The site on TcaA, a Staphylococcus aureus membrane protein associated with teicoplanin resistance, posed a problem of mixed chemistry. Its helices exposed aliphatic and aromatic side chains among acidic and amide groups, beside a serine-bearing loop. A binder had to cover the nonpolar surface while compensating polar groups for the water it displaced.

Target sequence: MKNKLIEFFAGYSLANNAAFNQSDFDFVSSYIKKGSSFYDDVKKRVSKGSLMMISSPQIIDAEKHGDKITATVRLINENGKQVDKEYELEQGSQDRLQLIKTSEK

Starting antibody Fv: VH: QVQLQESGPGLVAPSQSLSITCTVSGFSLSFFPINWVRQPPGKGLEWLGMIFPPGATTYNSALKSRLSISKDNSKSQVFLKMNSLHTDDTARYYCARVGDRGILYWGQGTTVTVSS VL: DIVLTQSPASLSASVGETVTITCRASGNVLKDLAWYQQKQGKSPQLLVYYASELKDGVPSRFSGSGSGTQYSLKINSLQPDDFGSYYCQHHDYPFTFGGGTKLEIK

In silico complex, binder last:
């Protein structure tokens, strides 16, 4: 589980930062579950240039609850500050991981 | 078990186009970005571009006008096309996948020689 | 785009010596910096990510350090298998590589 999350956040962070730098949500769209409030929020922030950057993400903790995974990720944000964020993921068919929620800890 | 393998033409004439196929196994192209990197003989590594899971692409700005990266997720294949070849495009071409915050998985590379 | 300047461009050393390779970035890369080893005729291999995290299976005689714009790779007690080329890389797009450091046996 932890190695799979490490690889997920490695890809997601690159895709997220590309989406904001290129002003194109499509870079990150498949990492986020369509229909979730997070999907709509990120799409809106990308279109408005309301920066949300993810540098050096490190998995601090992770728990699985059925098909849902909660991960606490330590990262450096767009202001250069270290923050801990909580991410909720859904594990779908073929072990596909998609983000559904995030909050600051 | 993650593997990437490049297949290219070997020898190509100047002014023509280069096409290289990267075939992957052990993971899904729907979940991971794929990078292209080249290395001219005796020289350093040069990043060419990346294709992201949804299909969006970004390129080395110096080469952008000549590059196209595409993929077919169902065939587990990524394609690099480079137009208007010069002899300076002679290099070993790699496809590579990110992993532990670095480019972790590299193909063995395929050598392309651009010569008359 | 971030420009990475590696020093030295080439280095001769003996087995058992300790060497340090540096990588200077044109802007703050926030520790999104990786180090690769490439042996002659082989594909690059990831050694270090996030400036200082050792990839599993890499010998502990390798260590990375740095922050901001200044990073280094240290190799203690060189082994014969350590000779080759080393590259730093800014691991955020657009990706950029340093120019490389050739480490040759003295």
């Amino acid at each position: 589980m932890k190695n799979k999350l490490i690889e997920f956040f490695a890809g997601y962070s690159l895709a997220n930062n590309a989406a904001f730098n290129q002003s194109d949500f499509d870079f990150v769209s498949s990492y986020i579950k369509k229909g979730s409030s997070f999907y709509d929020d990120v799409k809106k922030r990308v279109s408005k240039g309301s920066l949300m950057m993810i540098s050096s993400p490190q998995i601090i903790d992770a728990e699985k609850h059925g098909d849902k995974i909660t991960a606490t990720v330590r990262l450096i944000n767009e202001n250069g500050k270290q923050v801990d964020k909580e991410y909720e993921l859904e594990q779908g068919s073929q072990d596909r991981l998609q983000l559904i929620k995030t909050s600051e800890k | 078990q993650v593997q990437l393998q490049e297949s290219g033409p070997g020898l190509v004439a100047p002014s023509q186009s280069l096409s290289i196929t990267c075939t992957v196994s052990g993971f899904s192209l729907s979940f991971f970005p794929i990078n292209w990197v080249r290395q001219p003989p005796g020289k350093g590594l040069e990043w060419l571009g990346m294709i992201f899971p949804p299909g969006a692409t970004t390129y080395n700005s110096a080469l952008k006008s000549r590059l196209s990266i595409s993929k077919d997720n169902s065939k587990s294949q990524v394609f690099l096309k480079m137009n208007s070849l010069h002899t300076d495009d002679t290099a070993r071409y790699y496809c590579a996948r990110v992993g532990d915050r670095g480019i972790l998985y590299w193909g063995q590379g395929t050598t392309v020689t651009v010569s008359s | 785009d971030i420009v990475l300047t590696q020093s030295p461009a080439s280095l001769s050393a003996s087995v058992g010596e300790t060497v340090t390779i540096t990588c200077r970035a044109s802007g703050n890369v926030l520790k999104d910096l990786a180090w690769y080893q490439q042996k002659q005729g082989k594909s690059p291999q990831l050694l270090v990510y996030y400036a200082s995290e050792l990839k599993d299976g890499v010998p502990s005689r390798f260590s990375g350090s740095g922050s901001g714009t200044q990073y280094s790779l240290k190799i203690n007690s060189l082994q014969p298998d350590d000779f080759g080329s080393y590259y730093c890389q800014h691991h955020d797009y657009p990706f950029t590589f340093g120019g490389g450091t050739k480490l040759e046996i003295k």

Residues were numbered sequentially along each chain. All structures, and all judgments of whether binding rose, fell or held, were computed rather than measured.

In silico, the affinity of the heavy-chain P33R+T57R and light-chain D32N+E53R variant declined sharply relative to the starting design. No reliable complex emerged, so the new contacts were unknown. Heavy-chain Pro33 had rested against target Gly11, where arginine may have lacked room, and light-chain Asp32 had hydrogen-bonded to target Ser56. The loss could not be assigned to one substitution.

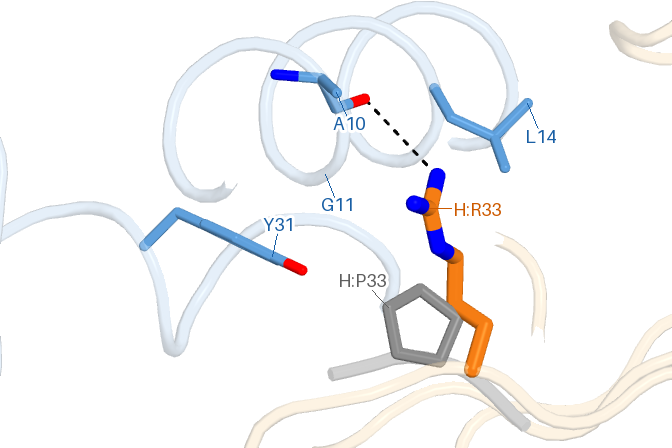
Heavy-chain P33R near target Ala10, Gly11, Leu14 and Tyr31, with the old side chain gray, the new one orange and target residues blue. These views use one predicted model apiece and draw its polar contacts as dashes; the text follows the consensus of the predictions, so the two can differ.

The substitution set heavy-chain S30D+A56I+Y105H with light-chain D32Y was predicted to underperform the starting design. Light-chain Tyr32 traded the aspartate's hydrogen bonds to target Ser56 for one to Ser55, and heavy-chain Ile56 reached target Asp26 as well as Phe27. The antibody shifted, however, and heavy-chain Arg97 lost its salt bridge to target Glu7, a cost that may have outweighed the added packing.

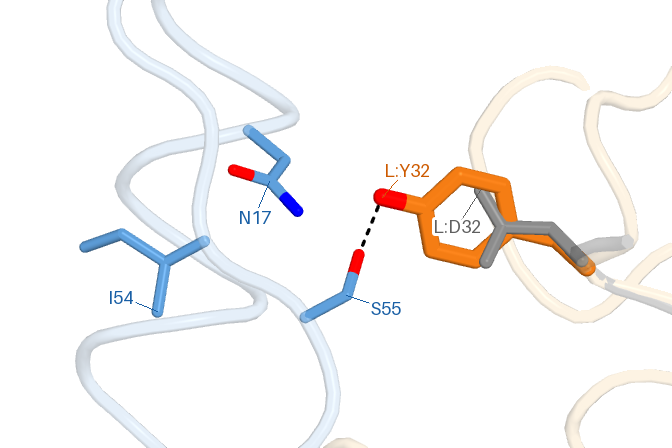
Light-chain D32Y near target Asn17, Ile54 and Ser55, with the old binder overlaid on the new pose.

For heavy-chain F52M+P54L+T58S with light-chain D32E, binding was expected to be weaker than the starting design's. Heavy-chain Phe52 had covered target Leu14, Ala15, Ala18 and Phe27, while heavy-chain Pro54 had met target Asp26, Phe27 and Ser30. The pose moved, and none of the new side chains held a stable contact. Flexible methionine plausibly replaced the broad ring poorly, although the other substitutions could also have contributed.

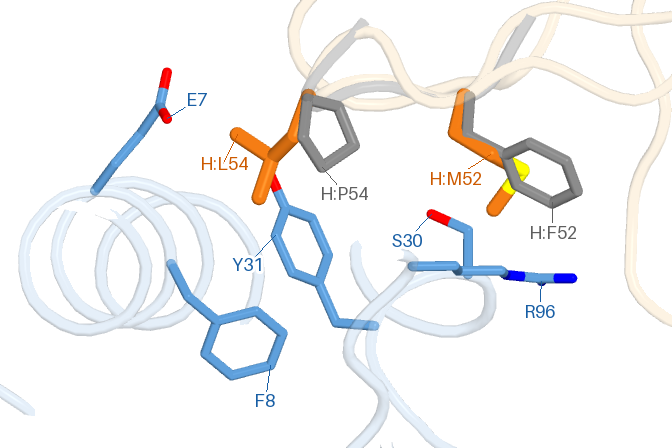
Heavy-chain F52M+P54L with target Glu7, Phe8, Ser30, Tyr31 and Arg96, the old binder overlaid on the new pose.

When heavy-chain P33V+A56P was introduced, the computed verdict for binding was improvement. Heavy-chain Val33 touched target Leu14 where proline had touched Gly11, and heavy-chain Pro56 added target Asp26 to the existing Phe27 contact. Heavy-chain Met50 also reached target Leu14. Better nonpolar coverage may have offset a lost hydrogen bond between the heavy-chain Phe31 backbone and target Tyr31. Both substitutions were carried forward.

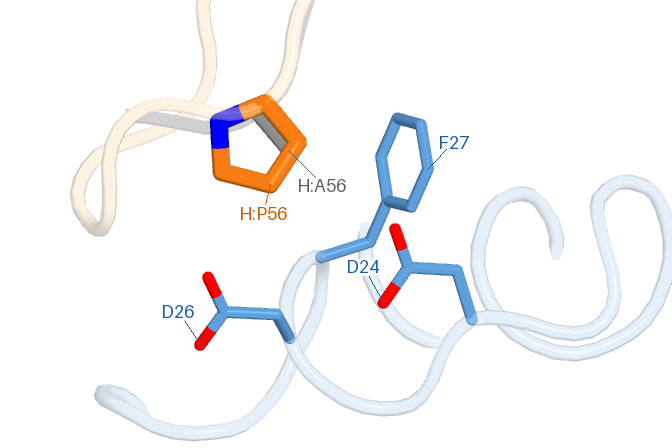
Heavy-chain A56P beside target Asp24, Asp26 and Phe27.

The predicted effect of heavy-chain F31S+P56A with light-chain L30Y+E53N was weaker binding than in the best design so far. Light-chain Tyr30 gained target Gly80, but the other substitutions each gave something up. Heavy-chain Ser31 lost the ring's contact with target Arg96, heavy-chain Ala56 lost target Asp26, and light-chain Asn53 lacked the glutamate's hydrogen bond to target Gln58.

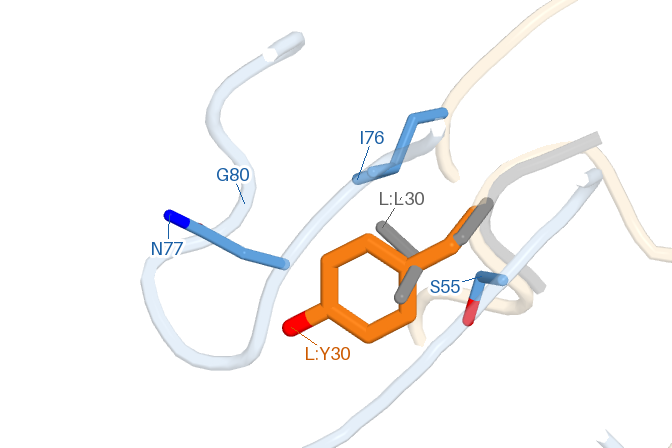
Light-chain L30Y beside target Ser55, Ile76, Asn77 and Gly80.

For heavy-chain P54G with light-chain L30Y+E53S+H91F, the modelled strength of binding grew. Light-chain Phe91 lay against target Leu14, whereas histidine had found no lasting partner, and light-chain Tyr30 covered target Ile76 and Gly80. Burial of these surfaces may have compensated for the contacts diminished at heavy-chain Gly54 and light-chain Ser53. The same tyrosine had now accompanied both a loss and a gain, leaving its own contribution unresolved. This variant became the best design so far.

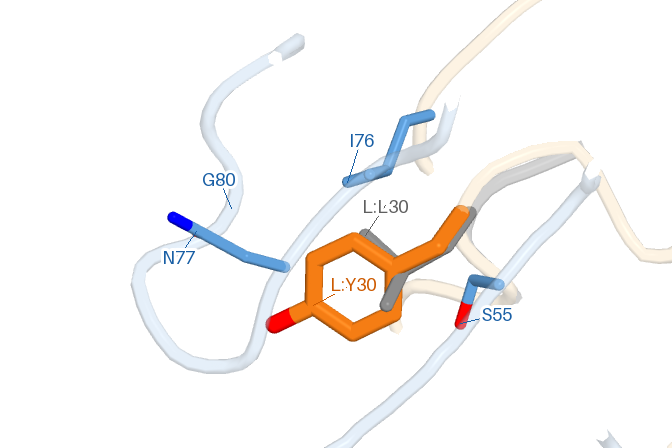
Light-chain L30Y with target Ser55, Ile76, Asn77 and Gly80.

The computed affinity of the light-chain K31T+D32L variant declined relative to the best design so far. Light-chain Leu32 still touched target Ser55 but could not reproduce the aspartate's hydrogen bonds to that serine and the Ser56 backbone. Light-chain Thr31 bonded to target Ser56, yet both it and light-chain Tyr30 were out of contact with target Ile76. Either the polar or the packing losses could have been responsible.

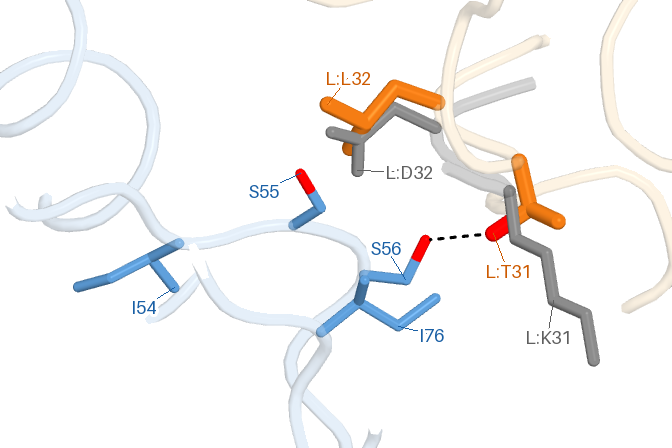
Light-chain K31T+D32L near target Ile54, Ser55, Ser56 and Ile76.

Heavy-chain R101E with light-chain Y30F+D32Y+D92N was predicted to underperform the best design so far. Heavy-chain Glu101 kept the arginine's contact with target Ile6 but not its hydrogen bond to Asn3. Light-chain Phe30 lost target Ile76, and light-chain Asn92 kept only the hydrogen bond to target Asn17. Light-chain Tyr32 engaged target Ser13 and the serine loop extensively, so the contacts explained the decline only in part.

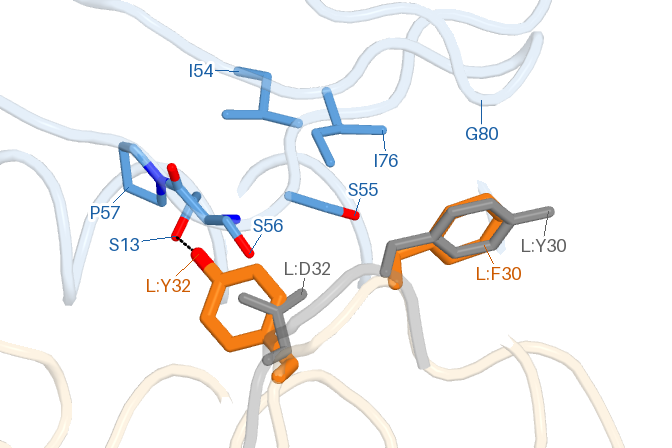
Light-chain Y30F+D32Y near target Ser13, Ser55, Ser56, Pro57, Ile76 and Gly80.

For heavy-chain R101G+L104A, binding was expected to be stronger than that of the best design so far. Heavy-chain Gly101 gave up the contacts with target Asn3 and Ile6 and merely grazed Ala10, while heavy-chain position 104 had no consistent contact before or after. The gains lay elsewhere: light-chain Tyr49 met target Ile6, light-chain Asp56 hydrogen-bonded to target Asn3, and light-chain Phe91 reached target Ala10. Removing bulk may have let the light chain settle closer. Both substitutions were retained.

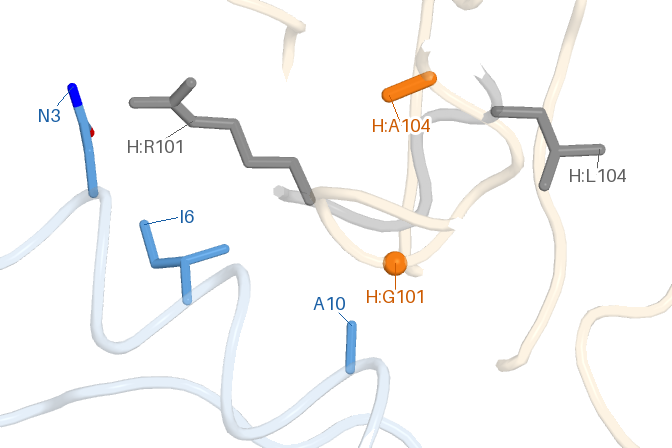
Heavy-chain R101G+L104A with target Asn3, Ile6 and Ala10.

When heavy-chain F32Y and light-chain D32Q were introduced, the computed verdict was essentially no change, and neither was kept. Heavy-chain Tyr32 hydrogen-bonded to target Glu7, against which phenylalanine had rested. Light-chain Gln32 lost the hydrogen bond to target Ser55 but preserved that to the Ser56 backbone, suggesting that a neutral polar group could serve in this setting.

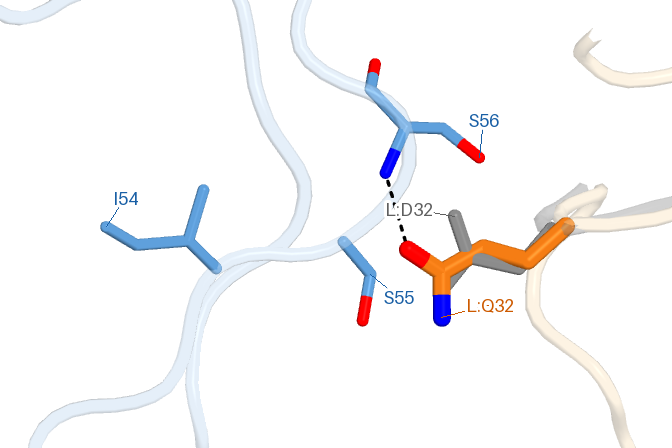
Light-chain D32Q beside target Ile54, Ser55 and Ser56.

The predicted effect of heavy-chain G54L with light-chain Y30K was neither stronger nor weaker binding. Heavy-chain Leu54 made fuller contact with target Ser30, and light-chain Lys30 kept target Ile76 while exchanging Gly80 for Ser55. Target Leu14 gained some partners and lost others, consistent with an even trade. The best design so far stood.

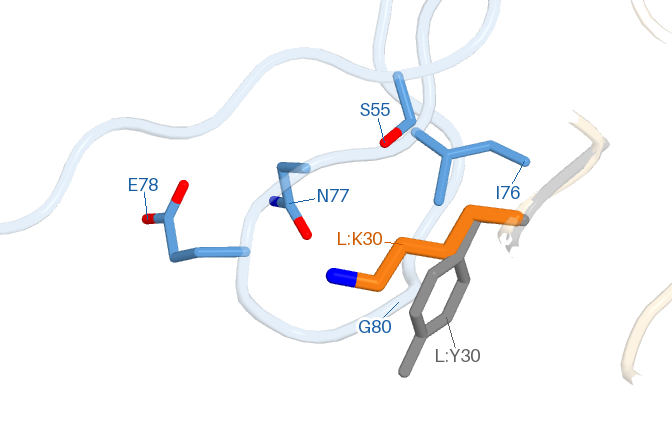
Light-chain Y30K near target Ser55, Ile76, Glu78 and Gly80.

For light-chain Y49T+F95L, the modelled strength of binding persisted. The smaller side chains withdrew from target Ile6 and, largely, from Leu14, respectively. New contacts from light-chain Tyr50 and Ser53 to target Gln58 may have made up the difference. The variant was not adopted.

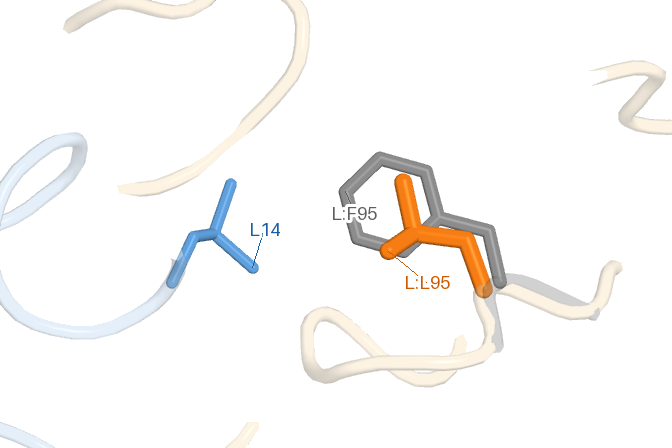
Light-chain F95L beside target Leu14.

In silico, the affinity of the heavy-chain S30T+D100L variant was on par with the best design so far, which was retained. Heavy-chain Leu100 maintained contact with target Ile6 and removed a negative charge near target Glu7, while heavy-chain Thr30 only brushed target Arg96. The apparent repulsion had perhaps cost little.

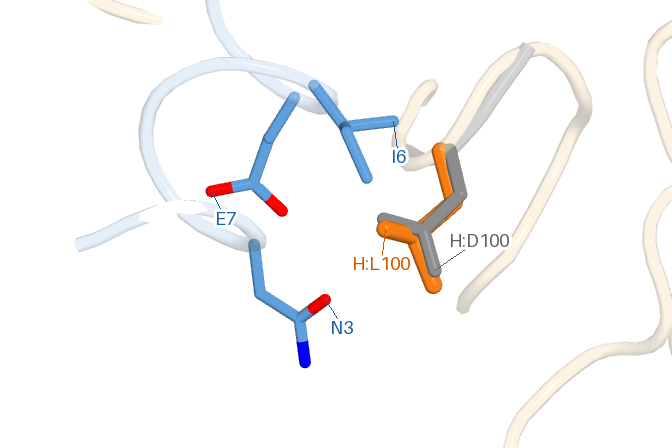
Heavy-chain D100L near target Asn3, Ile6 and Glu7.

Heavy-chain F52I+G101L with light-chain D32S+D92Y was predicted to underperform the best design so far by a wide margin. Heavy-chain Ile52 kept target Ala15 and Phe27 but no longer reached Leu14 or Ala18. Light-chain Ser32 lost the hydrogen bonds to the target's serine loop, and light-chain Tyr92 left target Asn17 for Met53. The light-chain contacts with target Asn3, Ile6 and Ala10 also vanished, so the damage appeared to span the interface.

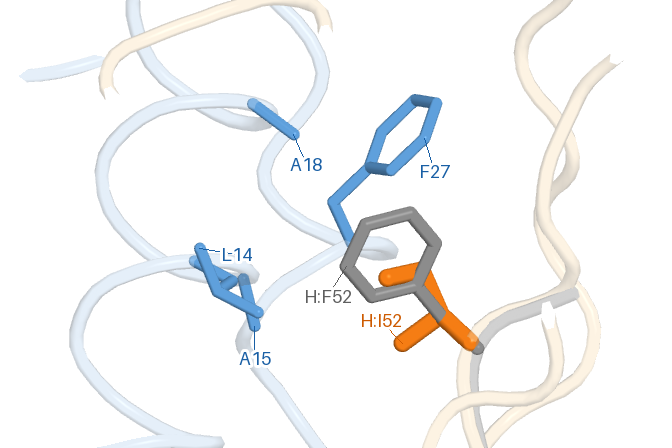
Heavy-chain F52I with target Leu14, Ala15, Ala18 and Phe27.

For heavy-chain G101H with light-chain Y30H+K31R+Y50V, binding was expected to match the best design so far. Heavy-chain His101 lay against target Ala10 and Pro57, suggesting that glycine was not obligatory there. Light-chain His30 retained target Ile76, and light-chain Val50 kept target Ser56 while exchanging Pro57 for Gln58. New hydrogen bonds from the light-chain backbone to target Ser56 brought no net gain, and the variant was set aside.

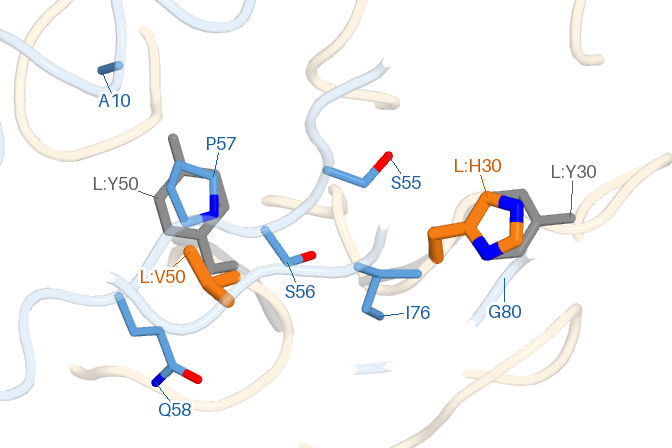
Light-chain Y30H+Y50V near target Ser55, Ser56, Pro57, Gln58, Ile76 and Gly80.

The best design overall carried heavy-chain P33V+P54G+A56P+R101G+L104A and light-chain L30Y+E53S+H91F. It was predicted to bind far better than the starting design, through a confidently modelled interface.

Final sequence: VH: QVQLQESGPGLVAPSQSLSITCTVSGFSLSFFVINWVRQPPGKGLEWLGMIFPGGPTTYNSALKSRLSISKDNSKSQVFLKMNSLHTDDTARYYCARVGDGGIAYWGQGTTVTVSS VL: DIVLTQSPASLSASVGETVTITCRASGNVYKDLAWYQQKQGKSPQLLVYYASSLKDGVPSRFSGSGSGTQYSLKINSLQPDDFGSYYCQHFDYPFTFGGGTKLEIK

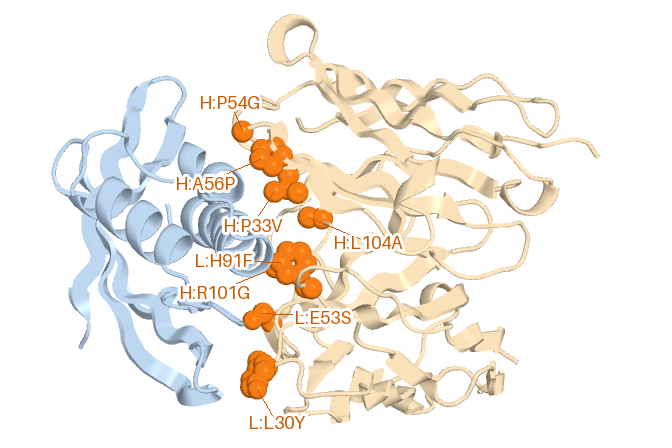
The final complex, with the target pale blue, the binder pale orange and side chains that differ from the start as orange spheres.

The predictions favored nonpolar coverage of target Leu14 and Phe27, supplied by aromatic heavy-chain Phe52 and light-chain Phe91 alongside compact heavy-chain Pro56 and Val98. Around this core they favored polar partners: heavy-chain Arg97 for target Glu7, light-chain Asp92 for target Asn17, and aspartate, or possibly glutamine, at light-chain position 32 for target Ser55 and Ser56. Small residues at heavy-chain positions 101 and 104 were favored as a pair, while heavy-chain positions 54 and 100 and light-chain position 30 tolerated varied chemistry. No substitution was tested alone, so these preferences remained inferences. On that evidence, the changes to avoid were removing the heavy-chain Phe52 ring, replacing light-chain Asp92, placing a nonpolar, aromatic or very short side chain at light-chain position 32, and adding several arginines at once.